User: The target is a bacterial ParE-like toxin domain protein from a type II toxin-antitoxin system.

Target sequence: MVEISVQQMPAFKKAYKKLPRSHQLLVNNAIKAIIEHPQLGEEKKGDLSGIYVYKFKVNHQEFLLAYEWCEVQRLLLALGVHENFYRDLKRQINR

Starting nanobody, numbered sequentially: QVQLQESGGGLVQPGGSLRLSCAASGDIFSLPAMGWYRQAPGHQRELVAVKRSGGSTDYTESVKGRFTISRDNARKMVYLQMNSLKPEDTAVYYCNAVLVLPGMTEEDGFHYWGQGTQVTVSS

Folding the sequences together gives this model.
């Protein structure tokens, strides 16, 4: 039996804490989905190879959840809306 | 995909005792809170006791002094010692485990549930 860790990068924590509570509750459903079923997101290519992005709606707005995963880890990388999301994510991982 | 399996329920006379056990298996996450809820017919499921990885505990008022929760974090086990049982304690008891990420409350965390074990207190 192997313990699975769930970790959050600073960018994810910051974005999550800025959301109103009503949005946080809906984002929690998306977090649970990818934690339990990490293949649900779209695996990205190129500069973002190995990173998955899960799209979901918060009321009428589409949010993106970027993460990495393996058998023993779920790593939550970033949370946001489409504006500048991929550019900011690339800056985050290329440092 | 955490799986919780309860045991130890049964029929007991008023004033008697039972010890419930719960084992976590499957996709095992670090679980900051584990505990017990119960549901009697016609009632909503209610918290009975919770034991946190940091050592703190909470009990619903009606069981304080009679029930004791304990936890073995290494084995992913939680126990409920129930003493001085009353007919009002009759319910299905559910094991619960909660994964809480920073910024979440326990109420809003990711809850995992067992299938329940029946406790019946009657003469």
């Amino acid at each position: 039996m192997v313990e699975i860790s769930v970790q959050q990068m600073p960018a994810f924590k910051k974005a999550y804490k800025k959301l109103p509570r009503s949005h946080q509750l809906l984002v929690n459903n998306a977090i649970k989905a990818i934690i339990e079923h990490p293949q649900l997101g779209e695996e990205k290519k190129g500069d973002l190879s190995g990173i998955y992005v899960y799209k979901f709606k918060v009321n009428h707005q589409e949010f993106l959840l970027a993460y990495e995963w393996c058998e023993v880890q779920r790593l939550l990388l970033a949370l946001g809306v489409h504006e500048n999301f991929y550019r900011d994510l690339k800056r985050q991982i290329n440092r | 995909q955490v799986q919780l399996q309860e045991s130890g329920g049964g029929l007991v006379q008023p004033g008697g005792s039972l010890r419930l056990s719960c084992a976590a298996s499957g996709d095992i996450f670090s679980l900051p809170a584990m505990g017990w809820y119960r549901q009697a017919p016609g009632h909503q499921r209610e918290l009975v006791a919770v034991k946190r990885s940091g050592g703190s505990t909470d009990y619903t008022e009606s069981v304080k002094g009679r029930f004791t929760i304990s936890r073995d974090n290494a084995r992913k086990m939680v126990y409920l010692q129930m003493n001085s049982l009353k007919p009002e304690d009759t319910a299905v008891y559910y094991c619960n485990a909660v994964l809480v990420l920073p910024g979440m409350t326990e109420e809003d965390g990711f809850h995992y549930w067992g299938q329940g074990t029946q406790v019946t207190v009657s003469s």

Model: All structures and binding outcomes here are computed predictions, not measurements.

User: What do G26T, I28P and S30G do in the binder's CDR1? Gly26 has no steady contact, Ile28 packs against the target's Met1 and pairs backbones with Ile4, and Ser30's backbone hydrogen-bonds to Glu3.

Model: This mutant scores below the baseline, the best design so far, and has no reliable pose. Proline lacks an amide hydrogen and could disrupt the backbone pairing, though the replacements are not separated.

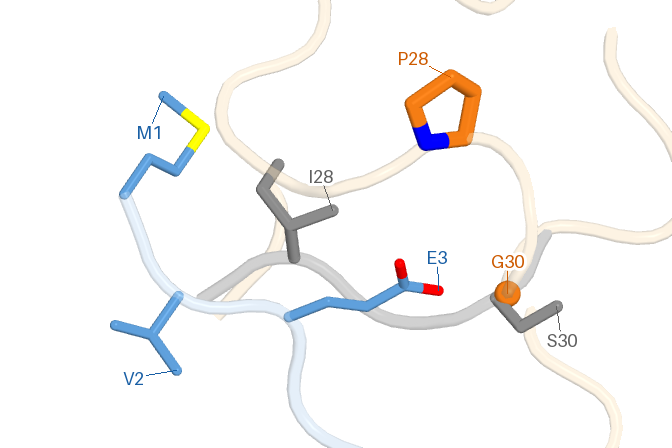
I28P and S30G overlaid on the baseline pose near target Met1, Val2 and Glu3, with old side chains gray, new ones orange and target residues blue. Throughout, dashed lines are the polar contacts of just the one model drawn; the discussion ignores those that don't recur across predictions.

User: What about S30G with F29M? The binder's Phe29 rests on the target's Ile4, Val6 and Ile35.

Model: The pair is expected to give a weaker binder, and its placement is uncertain. Methionine may cover that hydrophobic patch less well than a ring, while glycine may loosen the loop.

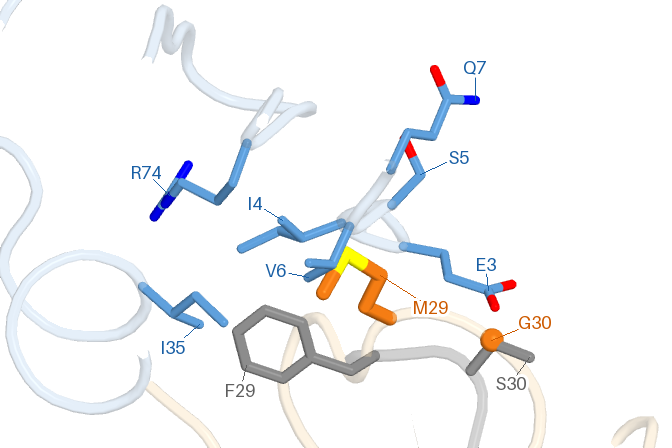
F29M and S30G overlaid on the baseline pose near target Glu3, Ile4, Val6 and Ile35.

User: In CDR3, Pro102 grazes the target's Gln8, Phe110 packs against Asn28, Ile31, Lys32 and Ile35, and Tyr112 brushes Glu36. How do P102D, F110I and Y112F fare?

Model: They score far above the baseline and are carried forward. Asp102 forms a salt bridge with the target's Lys13 and a backbone hydrogen bond to Gln8. Ile110 keeps the old contacts except Ile35, and Phe112 lies against Lys32 and Glu36. The binder also gains backbone bonds to the target's Val2 and Lys32, while its Gln1 loses hydrogen bonds and its Lys76 loses a salt bridge to Glu3. The new charge pair plausibly helps, but this mutant alone cannot apportion credit.

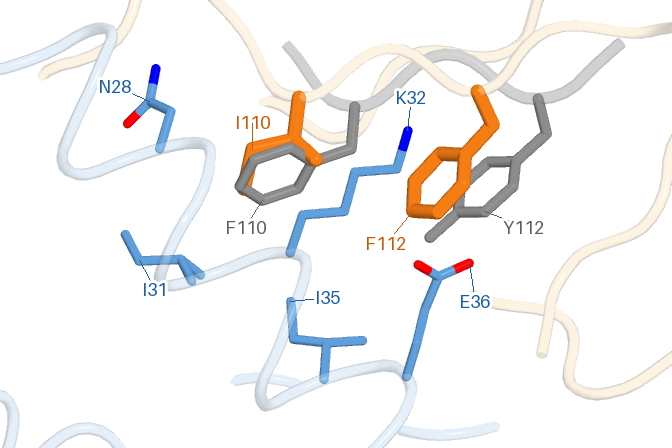
F110I and Y112F beside target Asn28, Ile31, Lys32, Ile35 and Glu36.

User: The binder's Asp108, in CDR3, forms a salt bridge with the target's Arg21, packs against Arg21 and Leu25, and bonds to Asn28 through its backbone. What does D108E do?

Model: A much weaker binder is expected. Glu108 still touches Arg21 and bonds to Asn28, but the salt bridge and Leu25 contact disappear, as does the binder's Asp102 packing against Lys13. The extra methylene probably misplaces the carboxylate, so charge alone seems insufficient.

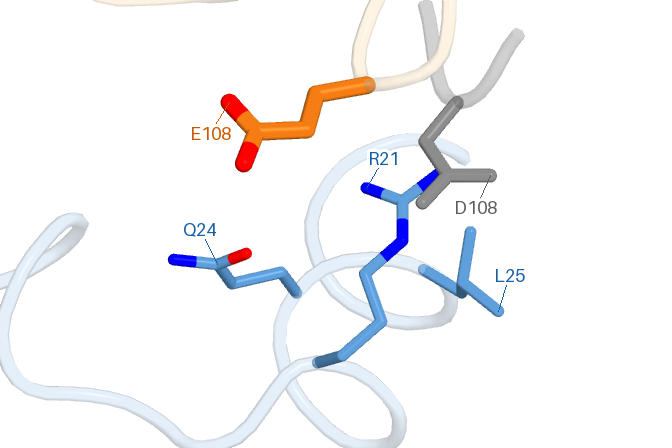
D108E beside target Arg21, Gln24 and Leu25.

User: How about S30K with L99I? The binder's Ser30 hydrogen-bonds to the target's Glu3, and Leu99 in CDR3 packs against Val6.

Model: This mutant scores above the baseline and replaces it. Lys30 pairs backbones with the target's Ile4, Ile99 only brushes Ile35, and the binder's framework Lys76 regains its salt bridge to Glu3. Added positive charge may suit this acidic spot, although Lys30 forms no salt bridge itself and neither replacement is isolated.

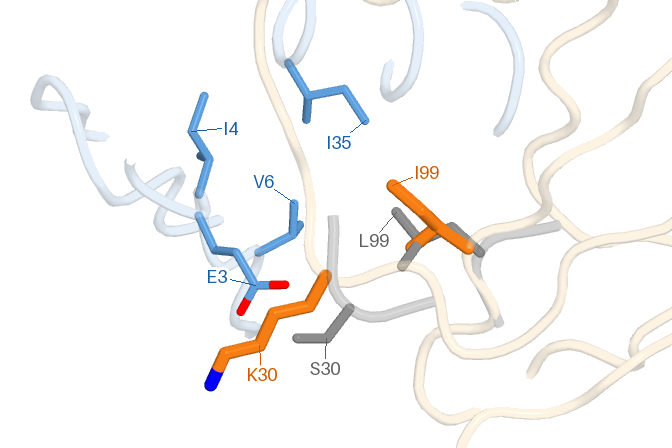
S30K and L99I near target Glu3, Ile4, Val6 and Ile35.

User: And G103D, D108L and H111Q in CDR3? Gly103 grazes the target's Tyr16 and Gln24, Asp108 pairs with Arg21, and His111's backbone bonds to Lys32.

Model: Together they score far below the baseline, with no dependable pose. Leucine cannot make the salt bridge, and a side chain at 103 might strain the loop, but the cause stays unresolved.

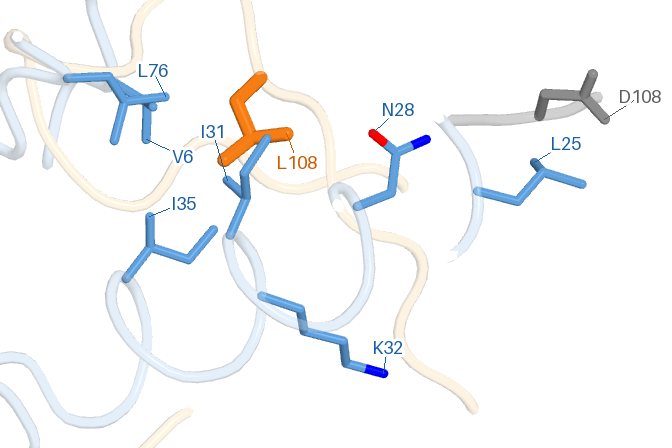
D108L overlaid on the baseline pose, with target Leu25, Asn28, Ile31 and Lys32.

User: What happens with D27V, D102R and F112E? The binder's Asp27 touches the target's Ile4, Asp102 pairs with Lys13, and Phe112 lies against Lys32 and Glu36.

Model: The expected result is a far weaker binder that the prediction cannot place with confidence. In the baseline arrangement, Arg102 would face the target's Lys13 and Glu112 its Glu36, so repulsion between like charges is a plausible cause.

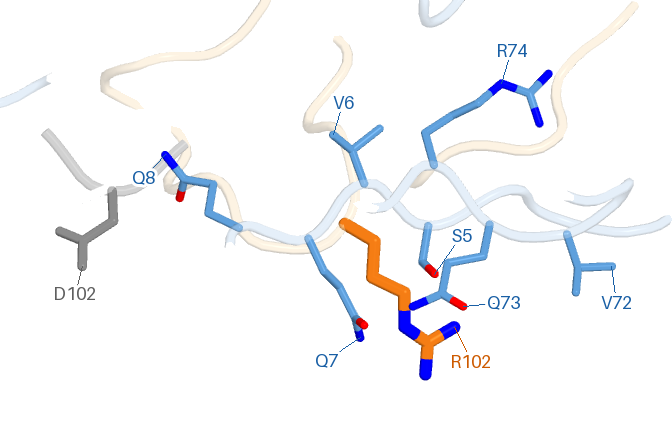
D102R overlaid on the baseline pose, with target Val6, Gln7, Gln8 and Arg74.

User: What if D108G removes the binder side chain that contacts the target's Arg21 and Leu25?

Model: It scores below the baseline. Both side-chain contacts go, but the backbone bond to the target's Asn28 survives and the binder's Gly109 adds another. That may explain why glycine costs less than glutamate did.

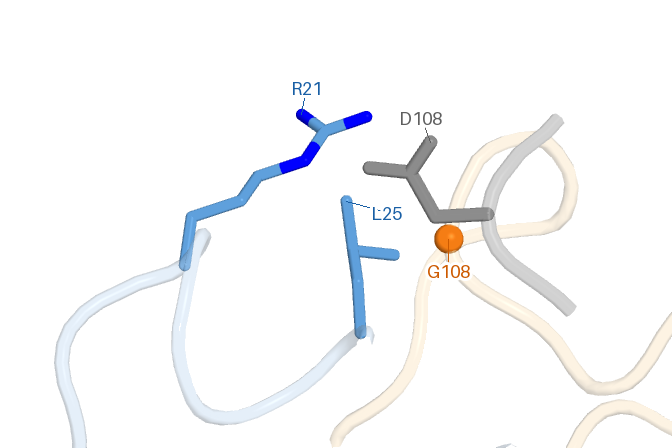
D108G near target Arg21 and Leu25.

User: D102P restores the binder's original proline where aspartate contacts the target's Gln8 and Lys13. How does that go?

Model: The mutant falls far below the baseline in score. Pro102 keeps the backbone bond to Gln8 but loses Lys13, and the binder's Leu101 stops packing against Gln8. This single replacement shows that Asp102 matters in the predictions, probably through its salt bridge.

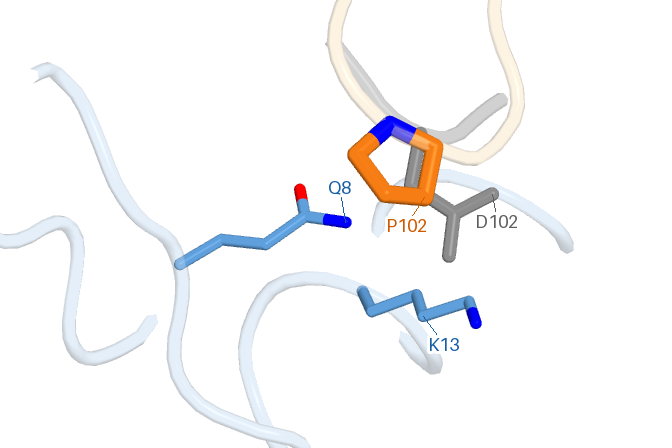
D102P near target Gln8 and Lys13.

User: Consider D108E, I110R and F112H. The binder's Asp108 pairs with the target's Arg21, Ile110 packs against Asn28, Ile31 and Lys32, and Phe112 against Lys32 and Glu36.

Model: This combination is expected to be a much weaker binder, and no clear pose emerges. D108E was already costly alone. Arginine at 110 may add to the damage by bringing positive charge to a hydrophobic contact beside the target's Lys32.

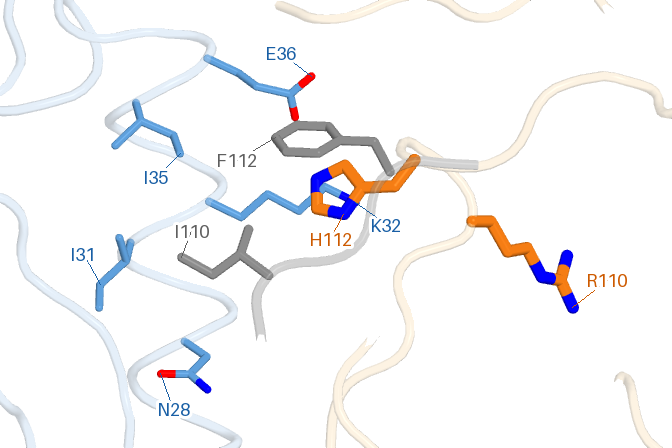
I110R and F112H overlaid on the baseline pose near target Asn28, Ile31, Lys32 and Glu36.

User: What does F29M do alone, replacing the binder's ring on the target's Ile4, Val6 and Ile35?

Model: A weaker binder is expected. Met29 retains only Ile4. The broad phenyl ring apparently spans the patch between the target's N-terminal segment and helix in a way that a slender, flexible chain does not.

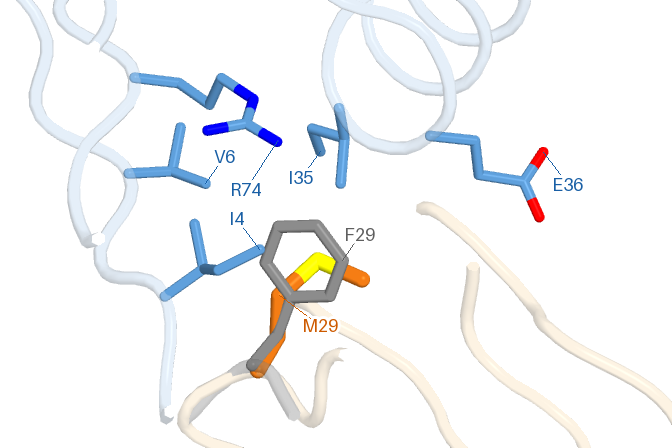
F29M beside target Ile4, Val6 and Ile35.

User: And K30S with D102I? The binder's Lys30 pairs backbones with the target's Ile4, while Asp102 contacts Gln8 and Lys13.

Model: These score well below the baseline, a large drop. Ser30 preserves the backbone pairing. Ile102 touches Lys13 but has neither the salt bridge nor the bond to Gln8. In line with the proline result, the missing acid is the likelier cause, though K30S may contribute.

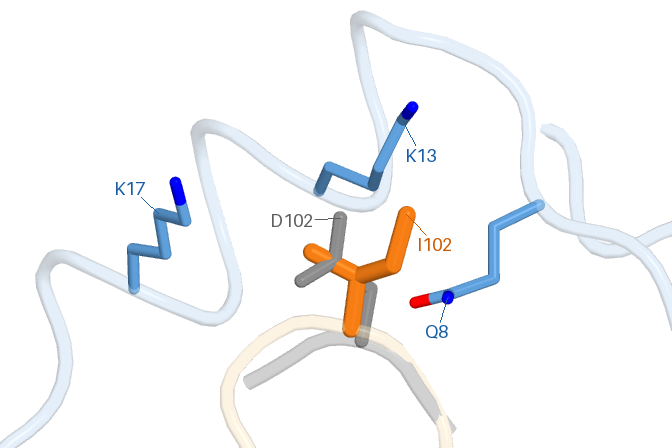
D102I near target Gln8, Lys13 and Lys17.

User: The binder's Pro32, in CDR1, has no steady target contact. What does P32N do?

Model: It is expected to be a stronger binder and becomes the baseline. Asn32 makes no steady contact either, so contacts do not explain the gain. Removing proline's backbone constraint might let CDR1 settle more comfortably.

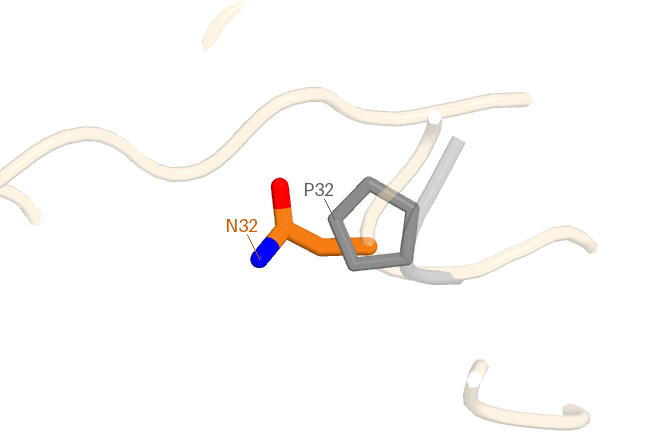
P32N, with no target residue close enough to be drawn.

User: How do I99L, D102I and I110F fare? The binder's Ile99 brushes the target's Val6 and Ile35, Asp102 pairs with Lys13, and Ile110 packs against Ile31 and Lys32.

Model: They score far below the baseline, and the pose is uncertain. Isoleucine cannot pair with Lys13's charge, which could account for much of the drop. The effects of the two restored starting residues remain unresolved.

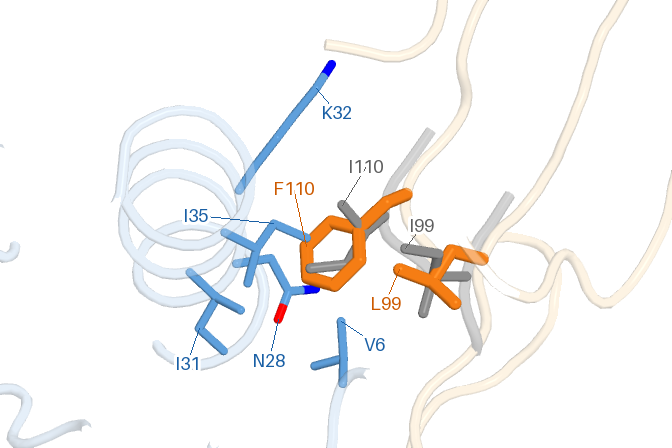
I110F and I99L, with target Val6, Ile31, Lys32 and Ile35.

User: What about K30S with F112Y? The binder's Lys30 pairs backbones with the target's Ile4, and Phe112 rests on Lys32 and Glu36.

Model: The mutant scores below the baseline. Ser30 adds a hydrogen bond to Glu3 and Tyr112 adds one to Glu36, both keeping the old contacts. However, the binder's Val2 loses its backbone bond to Glu36, and its Gln1 shifts from His37 to Glu36. The new bonds may not repay that rearrangement or the lost positive charge, and either replacement could be responsible.

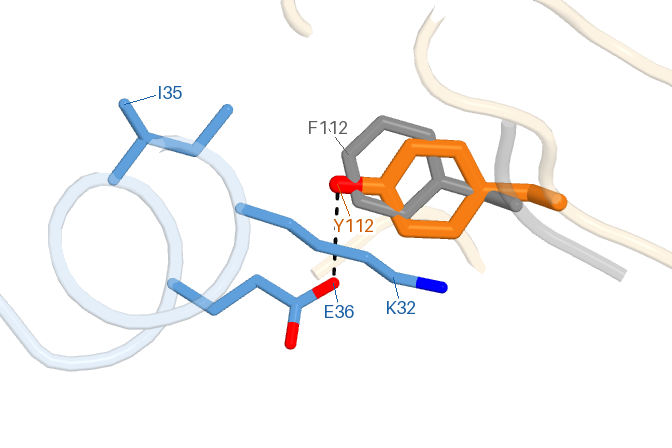
F112Y beside target Lys32, Ile35 and Glu36.

User: Take F29M, G103L and M104S. The binder's Phe29 covers the target's Ile4, Val6 and Ile35, Gly103 grazes Tyr16 and Gln24, and Met104 packs against Tyr16 and Asn28.

Model: A far weaker binder is expected, with no trustworthy pose. F29M already hurt alone. Serine probably gives up methionine's packing, and leucine may crowd the loop at 103.

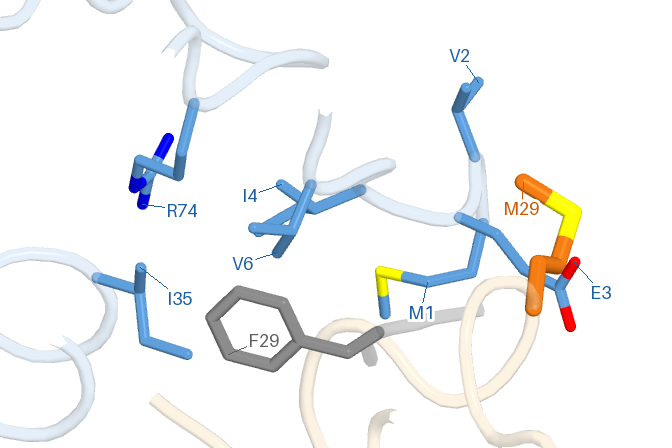
F29M overlaid on the baseline pose near target Ile4, Val6 and Ile35.

User: What comes of D108S with G109N? The binder's Asp108 contacts the target's Arg21, Leu25 and Asn28, and Gly109 lightly touches Asn28.

Model: The score lands far below the baseline. Ser108 merely grazes Tyr16, and Asn109 has no steady contact. Farther away, the binder's Asp102 loses Lys13 and its Val2 loses the bond to Glu36. With both CDR3 salt bridges gone, the loop seems to have shifted, perhaps because it needs glycine's flexibility as well as the acid.

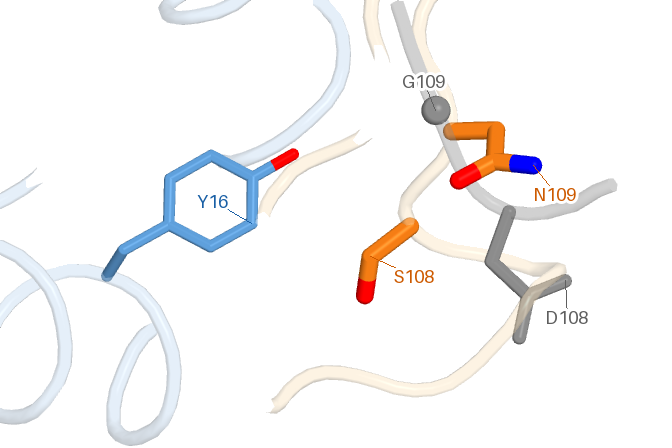
D108S and G109N near target Tyr16, with the baseline binder overlaid on the mutant's pose.

User: What does F112I do to the binder's contact with the target's Lys32 and Glu36?

Model: It is expected to make a much weaker binder. Ile112 hardly reaches either residue, and the binder's Val2 loses its backbone bond to Glu36. A flat ring probably lies along these long side chains better than a short, branched group.

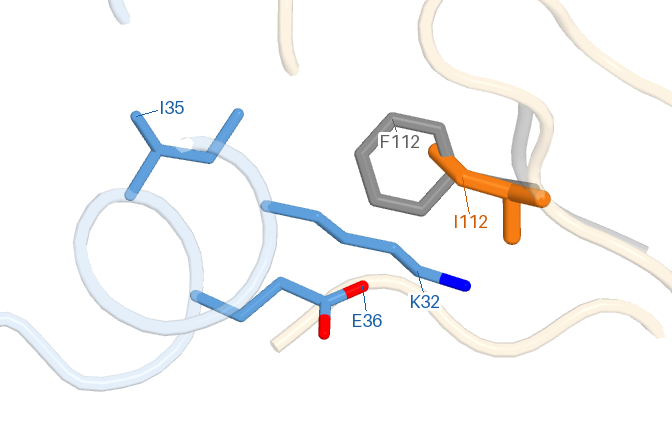
F112I beside target Lys32, Ile35 and Glu36.

User: Which design is best overall, and what does this target want?

Model: The best carries S30K, P32N, L99I, P102D, F110I and Y112F. It scores far above the starting nanobody, and its interface is predicted with confidence.

Final sequence: QVQLQESGGGLVQPGGSLRLSCAASGDIFKLNAMGWYRQAPGHQRELVAVKRSGGSTDYTESVKGRFTISRDNARKMVYLQMNSLKPEDTAVYYCNAVIVLDGMTEEDGIHFWGQGTQVTVSS

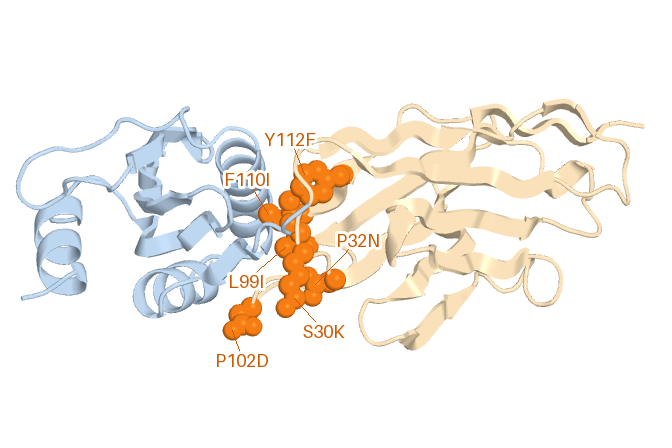
The whole final complex, with the target pale blue, the binder pale orange and side chains that differ from the start as orange spheres.

The predictions favor two aspartates in the binder's CDR3: Asp102 facing the target's Lys13, and Asp108 facing Arg21. They also favor aromatic rings, with Phe29 over the target's Ile4, Val6 and Ile35, and Phe112 along Lys32 and Glu36. Single replacements support all four positions. Asn32 is preferred to proline in the binder, for reasons the contacts leave open.

With less direct evidence, they favor keeping the binder's Ile28 and Lys30 paired with the backbone of the target's Ile4, hydrophobic packing from Leu101, Met104 and Ile110, and glycines at 103 and 109. They disfavor lengthening the acid at 108, removing either of these two CDR3 acids, or trading either ring for an aliphatic chain, and probably also placing like charges opposite the target's Lys13, Lys32 or Glu36.